Side-chain replacements in a nanobody against a metal-binding protein

A proline, the last of three in a row, lay in an exposed loop of the target, a metal-binding protein. That loop and a neighboring helix formed most of the site addressed by a nanobody, a single antibody domain with three binding loops, CDR1 to CDR3. All structures and outcomes here were computed, and none was tested by experiment.

Target sequence: MGIQDQGTTATLHVCVTCRAGDPAATSQDCPGKSLAAALMAGDPPPGVVIEPVECLSACSSGCAIALSRPGSWTYVYGRMTQADVPEILSGAALYAQSEDGIVPWRERPGIFRKQSIARVPPQKV

Starting nanobody: QLQLVESGGGLVQAGGSMRLSCAASRNTKKLTWGWHRQAPGKQRELVAKIFRTRETYADSVKGRFTISRDNTKNTVYLQMNSLKVEDTAVYYCAAFDYSLMGKYWGQGTQVTVSS

Modelled complex:
């Protein structure tokens, strides 16, 4: 009976500089930081680490997040808000459970279908 | 509301085995399940987590403990093998429900490992 570690850790990157088009937002008080804090307030799903990142270069689609894992597809999503946190976390859990980062179509949260910016194939090793 | 009921704790000799169970009051496909423990004078610590089939373990229990779930019974288990006196603690079942953003705890069950 051995340890059941079924893969490398997936990373949920969260842009913390995103203003989401709010002209009143500042670098210290912005939608991206609020989103990151809300995501971190729950327990991370098994095999997921939530990592703030200064910029994902997707400001026009803010707020942006990305899911990545060595050997897996990387997905970038935009227009994320605090209201999306339940679907972001459940989608991240499904990503980490998947073999290659592709969540089956019928299980994808609506925001992962409708607000995808890009997907990037696994880096060849 | 989600209710969690633990069972299976008790007294066991070092080197022995024990299985804890945790039953949930409703369907569990979108839950992350966890087992935590709190030894006397220590802070509560994560022991294991599972979402569907993805499992994560604390280093102190890897190779000895296995978390699993029964899809038909809304139940999660912790199989504890090669028990050590250091495993003595109150063990808590926990679940995180993404739909409600809620974390739920069971009442705890005592596990005592005697030398």
């Amino acid at each position: 009976m051995g340890i059941q570690d079924q893969g490398t850790t997936a990373t949920l990157h969260v842009c913390v500089t995103c203003r989401a088009g709010d002209p009143a937002a500042t670098s210290q008080d912005c939608p991206g930081k609020s989103l990151a804090a809300a995501l971190m307030a729950g327990d991370p799903p098994p095999g997921v680490v939530i990592e703030p990142v200064e910029c994902l270069s997707a400001c026009s689609s803010g707020c942006a997040i990305a899911l990545s894992r060595p050997g897996s597809w990387t997905y970038v999503y935009g227009r994320m808000t605090q209201a999306d946190v339940p679907e972001i976390l459940s989608g991240a859990a499904l990503y980490a459970q998947s073999e290659d980062g592709i969540v089956p179509w019928r299980e994808r949260p609506g925001i992962f279908r409708k607000q995808s910016i890009a997907r990037v194939p696994p880096q060849k090793v | 509301q989600l209710q969690l009921v633990e069972s299976g704790g008790g007294l066991v000799q070092a080197g022995g085995s024990m299985r804890l169970s945790c039953a949930a009051s409703r369907n569990t496909k979108k839950l992350t399940w966890g087992w935590h423990r709190q030894a006397p004078g220590k802070q509560r610590e994560l022991v294991a987590k599972i979402f569907r089939t993805r499992e994560t373990y604390a280093d102190s229990v890897k190779g000895r403990f296995t978390i699993s779930r029964d899809n038909t019974k809304n139940t999660v288990y912790l199989q504890m093998n090669s028990l050590k006196v250091e495993d003595t603690a109150v063990y808590y079942c926990a679940a995180f429900d993404y739909s409600l953003m809620g974390k739920y705890w069971g009442q705890g069950t005592q596990v005592t490992v005697s030398s």

Residues were numbered sequentially along each chain, without an antibody scheme. In the starting model the proline, target Pro46, was surrounded by binder Thr32, Lys49, Phe51 and Arg54, while binder Tyr98 and Met101 rested on the helix. Each mutant was made from, and compared with, the best design so far, called the parent. Every replacement was in the binder.

Our model suggested that alanine in place of Glu55, together with aspartate in place of Thr56, enhanced recognition of the target. In CDR2, Glu55 had only grazed target Gln4, Asp5 and Gln6, and alanine made no lasting contact. Thr56 had skimmed target Pro46 and Gly47, whereas aspartate settled against the proline and hydrogen-bonded to the glycine backbone. The new bond may have helped, as may removing a negative charge near target Asp5, but the effects were not separated. Both replacements were carried forward.

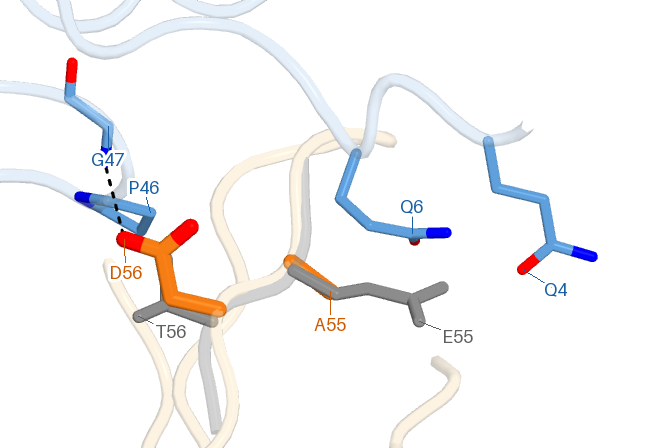
Alanine in place of Glu55 and aspartate in place of Thr56 are shown with old side chains gray, new ones orange, and target Gln4, Gln6, Pro46 and Gly47 blue. In every panel, a dashed line is a polar contact in that particular model; the text goes by what most predictions agree on, which may be fewer bonds.

With leucine in place of Tyr98, predicted binding fell sharply. This CDR3 tyrosine had bridged the target's loop and helix, touching Pro45, Leu89 and Ser90, and the mutant could not be placed reliably. Leucine is hydrophobic but shorter, and probably could not cover the same surface as a flat ring. The parent was kept.

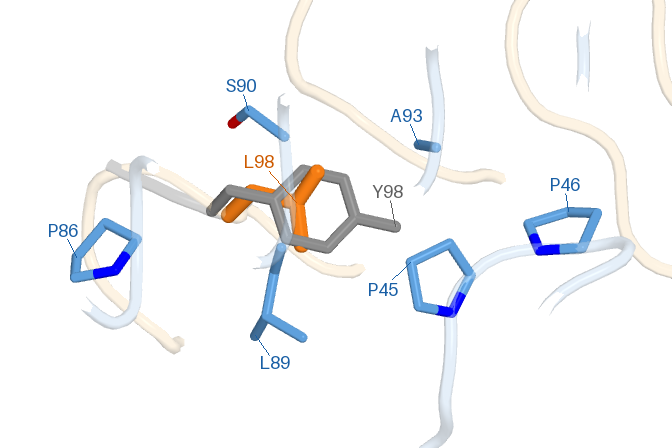
Leucine in place of Tyr98 is shown with target Pro45, Leu89 and Ser90.

The predicted interface with tyrosine in place of Phe51 and tryptophan in place of Tyr98 was far worse than the parent's. Phe51, in CDR2, had occupied a nonpolar patch formed by target Pro46, Ala93 and Leu94. Both positions stayed aromatic, yet no convincing complex emerged. An added hydroxyl at 51 or a wider ring at 98 may have fitted poorly, and neither was retained.

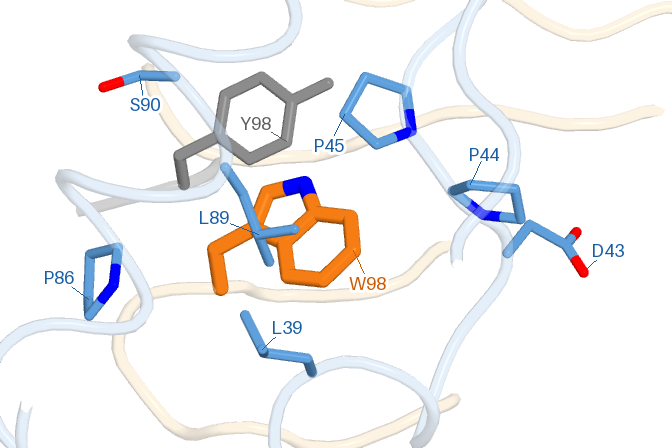
Tryptophan in place of Tyr98 appears beside target Pro44, Pro45, Leu89 and Ser90.

Our model suggested that serine in place of Arg54 greatly hindered recognition. This CDR2 arginine had hydrogen-bonded to the backbone of target Gly7 and lain against Gly7, Pro46 and Gln97. Serine left the binding geometry uncertain and was dropped. The arginine's reach apparently outweighed any repulsion from nearby target Arg69.

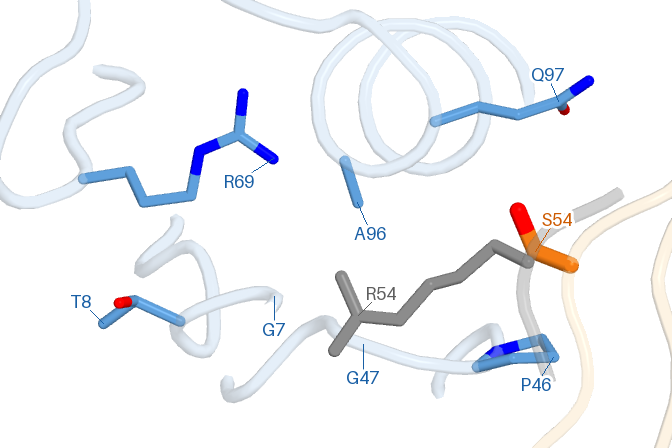
Serine in place of Arg54 is drawn with target Gly7, Pro46, Arg69 and Gln97.

With methionine in place of Asp56 and tryptophan in place of Met101, predicted binding fell. Methionine still touched target Pro46 but lost the hydrogen bond to Gly47. In CDR3, tryptophan kept Met101's contacts with target Val85, Pro86 and Leu89 and added Gly42. The nanobody shifted: its Lys49 formed a salt bridge with target Asp43, its Phe96 met target Gly42 and Asp43, and its Arg54 left target Gln97. The new contacts evidently did not repay the losses, and the parent stayed.

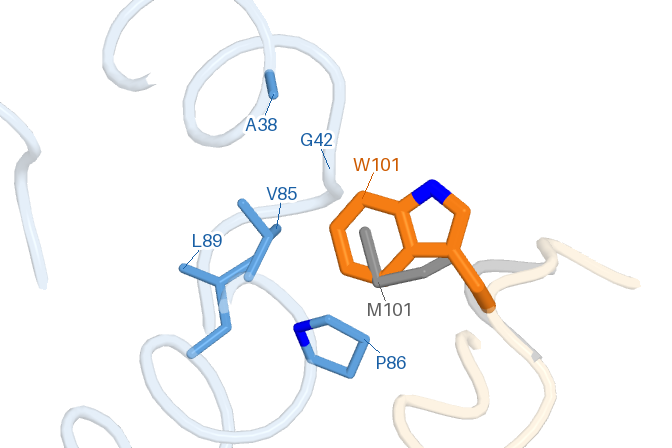
Tryptophan in place of Met101 is shown with target Gly42, Val85, Pro86 and Leu89.

For tryptophan in place of Met101 alone, the modelled interface was far worse than the parent's. No dependable arrangement was found, suggesting that a rigid double ring suited the helix around target Pro86 less well than flexible methionine. The contacts did not explain why the same tryptophan cost less when paired with methionine at 56.

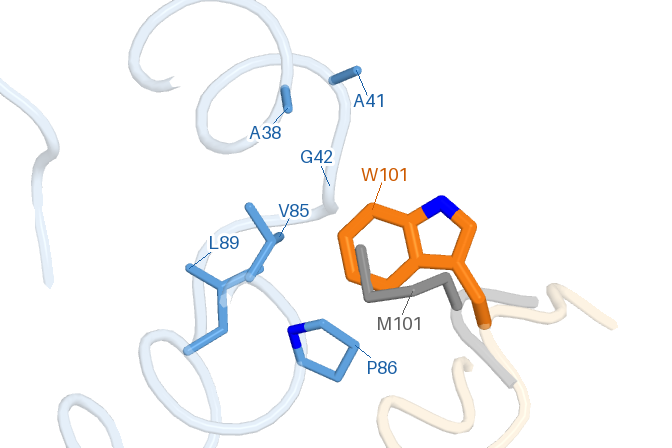
Tryptophan in place of Met101 appears near target Ala41, Gly42, Val85, Pro86 and Leu89.

Our model suggested that asparagine in place of Asp56 hindered recognition. Like aspartate, it rested on target Pro46 and hydrogen-bonded to the Gly47 backbone, so the contacts did not account for the decline. The two side chains are similar in shape, which hinted that the negative charge mattered. Aspartate was kept.

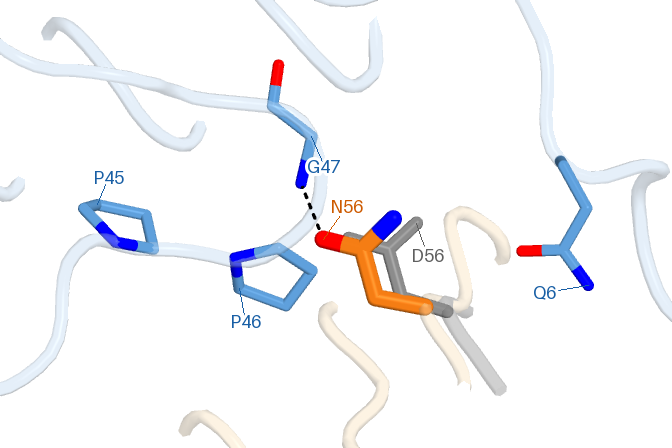
Asparagine in place of Asp56 is drawn with target Pro46 and Gly47.

With methionine in place of Lys49 and tryptophan in place of Met101, predicted binding dropped steeply. Lys49, in CDR2, had leaned on target Pro46 and hydrogen-bonded to the Pro44 backbone, and methionine lacks its amino group. The mutant had no trustworthy placement, but the tryptophan alone had done as much, so the cost of changing Lys49 remained unclear.

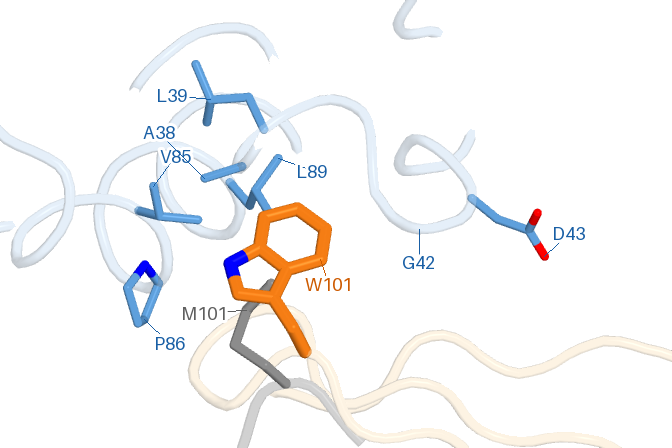
Tryptophan in place of Met101 is overlaid on the parent's pose near target Val85, Pro86 and Leu89.

The computed interface with glycine in place of Tyr98 and alanine in place of Lys103 was far worse than the parent's. These CDR3 replacements removed both the ring between the target's loop and helix and the salt bridge to target Asp43, and no clear binding mode remained. Losing the tyrosine could have been enough, leaving the salt bridge's own value unknown.

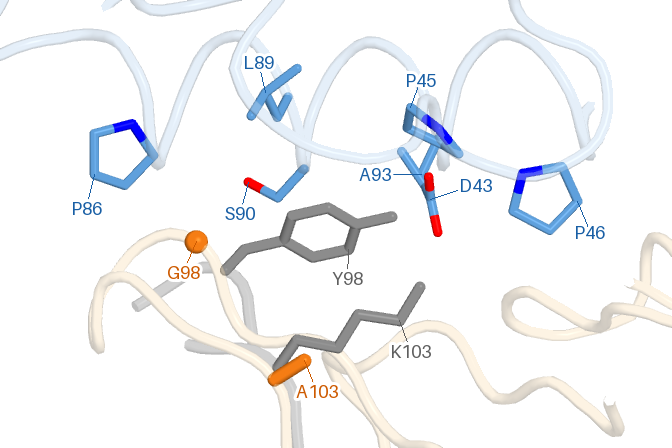
Glycine in place of Tyr98 and alanine in place of Lys103 are overlaid on the parent's pose with target Asp43, Pro45, Leu89 and Ser90.

Our model suggested that asparagine in place of Arg54 hindered recognition. Asparagine touched target Pro46 and hydrogen-bonded to its backbone, but no longer reached Gly7 or Gln97. That local bond may explain why the loss was milder than with serine. Arginine, which tied separate parts of the target together, stayed.

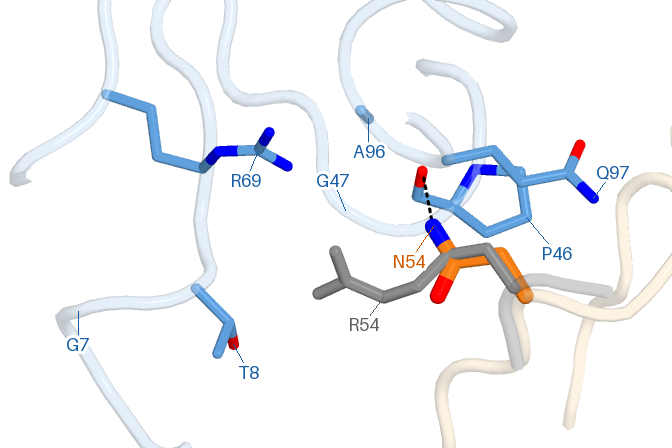
Asparagine in place of Arg54 is shown with target Gly7, Pro46 and Gln97.

With isoleucine in place of Asp56 and glutamate in place of Tyr98, predicted binding fell a long way. The model could not settle on a complex. Isoleucine's side chain could offer no hydrogen bond to target Gly47, and glutamate brought charge to where a ring had covered target Pro45 and Leu89. Either could have contributed.

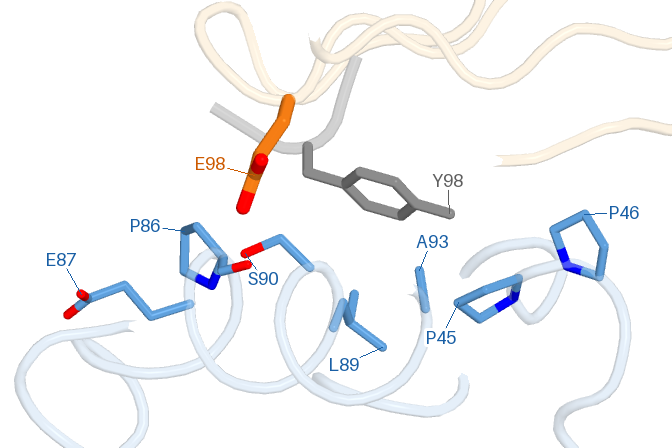
Glutamate in place of Tyr98 is superimposed on the parent's pose beside target Pro45, Glu87, Leu89 and Ser90.

For leucine in place of Met101, the predicted interface was worse than the parent's. Methionine had fitted against target Val85, Pro86 and Leu89, while leucine merely brushed Val85 and Leu89. Taken with the tryptophan mutants, this suggested a need for a long, slender side chain, and methionine was retained.

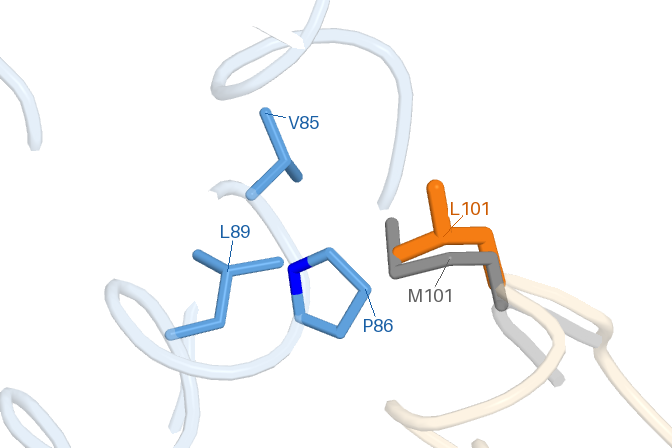
Leucine in place of Met101 appears with target Val85, Pro86 and Leu89.

Our model suggested that asparagine in place of Phe51, with lysine in place of Arg54, severely hindered recognition. No reliable structure resulted. Asparagine presented a small polar group to the patch around target Ala93 and Leu94, while lysine kept arginine's charge without its broad hydrogen-bonding tip. Their shares of the loss could not be told apart.

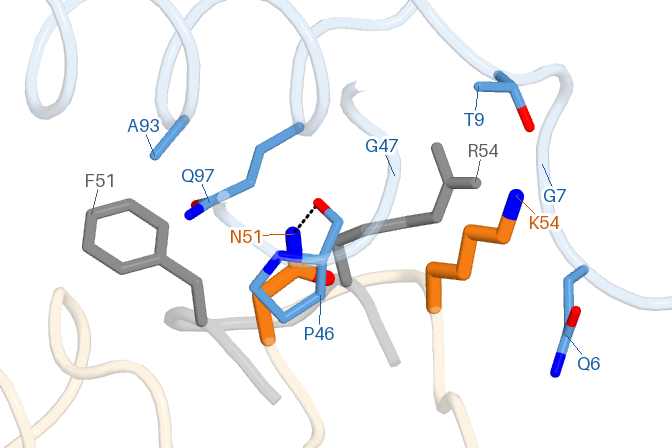
Asparagine in place of Phe51 and lysine in place of Arg54 are drawn with target Gly7, Pro46, Ala93 and Gln97.

With valine in place of Phe51, predicted binding fell sharply, and the nanobody's position became uncertain. Valine is nonpolar but was probably too short to span target Pro46, Ala93 and Leu94 as the ring had. This single replacement gave direct support for keeping phenylalanine.

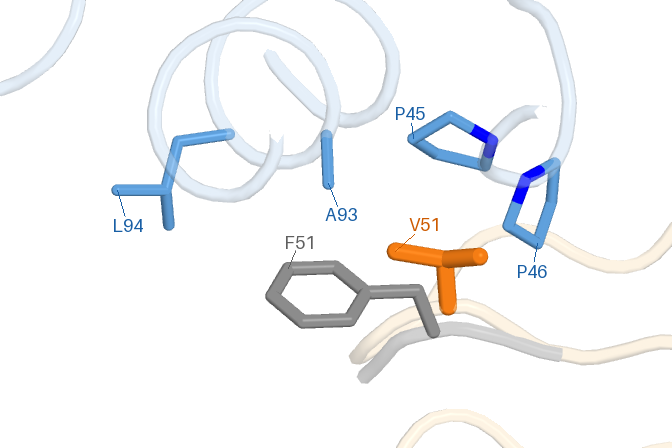
Valine in place of Phe51 is overlaid on the parent's pose near target Pro46, Ala93 and Leu94.

The modelled interface with asparagine in place of Arg54 and phenylalanine in place of Tyr98 was far worse than the parent's. Asparagine alone had caused a smaller loss and still given a defined complex, whereas this pair gave none. That pointed to a role for the tyrosine hydroxyl, at least in this background, although Tyr98 had shown no hydrogen bond to the target.

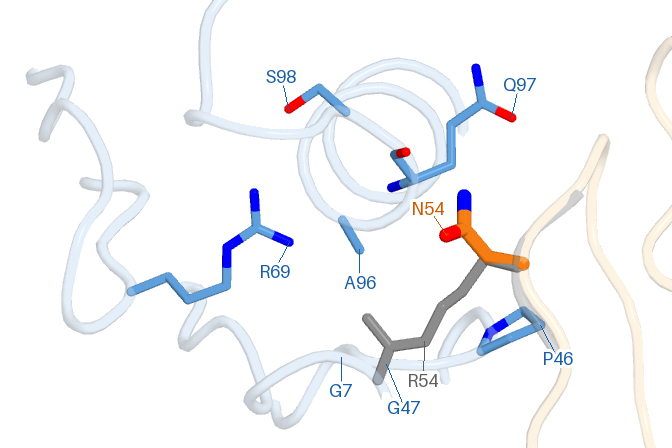
Asparagine in place of Arg54 is superimposed on the parent's pose with target Gly7, Pro46 and Gln97.

Our model suggested that glutamate in place of Lys49 strongly hindered recognition, leaving no credible placement. Glutamate could not donate lysine's hydrogen bond to the backbone of target Pro44, and its charge may have been repelled by target Asp43. Lysine stayed.

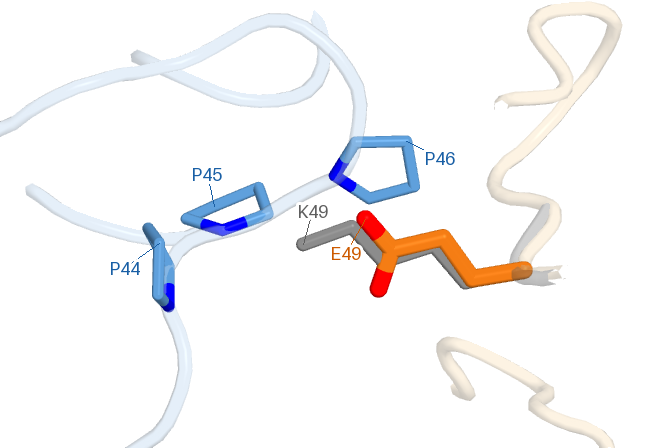
Glutamate in place of Lys49 is overlaid on the parent's pose beside target Pro44, Pro45 and Pro46.

With lysine in place of Gly102, predicted binding rose. Neither residue at this CDR3 position made persistent contact with the target, so the contacts offered no explanation. Replacing glycine may have restrained the loop between binder Met101 and Lys103, or the charge may have acted at a distance. This mutant became the parent.

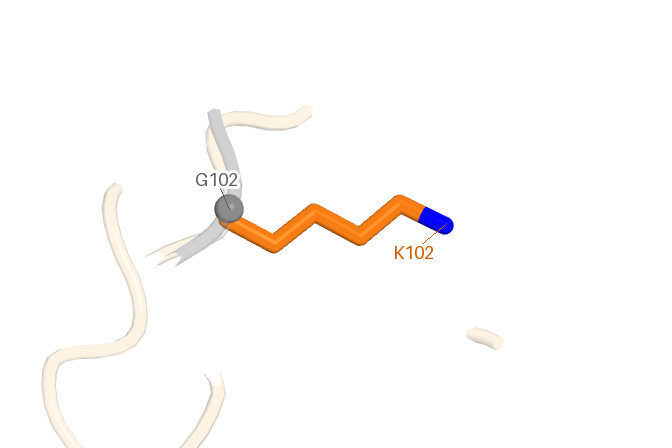
Lysine in place of Gly102 is shown with no target residue close enough to draw.

For methionine in place of Trp33, the predicted interface was better than the parent's. This CDR1 position had no stable contact with the target before or after. Elsewhere, binder Arg52 lost contact with target Leu94, and binder Arg54 lost a hydrogen bond to the backbone of target Ala96. Those losses did not explain the gain, which may have come from an adjustment within the nanobody. The replacement was kept.

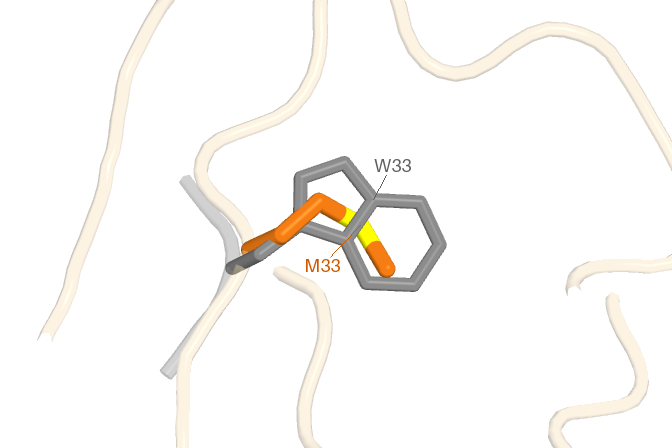
Methionine in place of Trp33 appears without target residues, as none lies near enough to be drawn.

The mutant with methionine in place of Trp33 was the best overall and was predicted to be far better than the start. It carried Met33, Ala55, Asp56 and Lys102.

Final nanobody: QLQLVESGGGLVQAGGSMRLSCAASRNTKKLTMGWHRQAPGKQRELVAKIFRTRADYADSVKGRFTISRDNTKNTVYLQMNSLKVEDTAVYYCAAFDYSLMKKYWGQGTQVTVSS

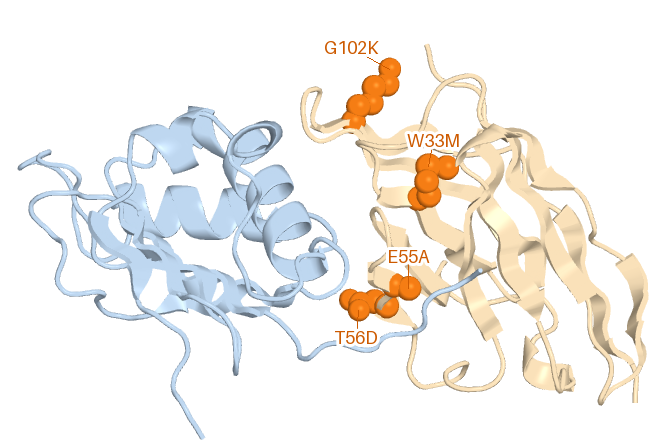
The whole final complex is shown with the target pale blue, the binder pale orange and the side chains that differ from the start as orange spheres.

The predictions favored a binder that enclosed target Pro46 and covered the adjacent helix. On the binder, packing called for phenylalanine at 51, tyrosine at 98 and flexible methionine at 101. Hydrogen bonds to the target's loop backbones called for lysine at 49, a long arginine at 54 and aspartate at 56. Binder Arg52 and Lys103 added salt bridges to target Glu107 and Asp43, though neither was tested alone. Away from direct contact, the predictions favored Met33 and Lys102, along with Ala55 as the partner of Asp56. They disfavored smaller aliphatic residues in place of the two rings, shortening Arg54, reversing the charge at 49, neutralizing Asp56, and a branched or bulky side chain at 101.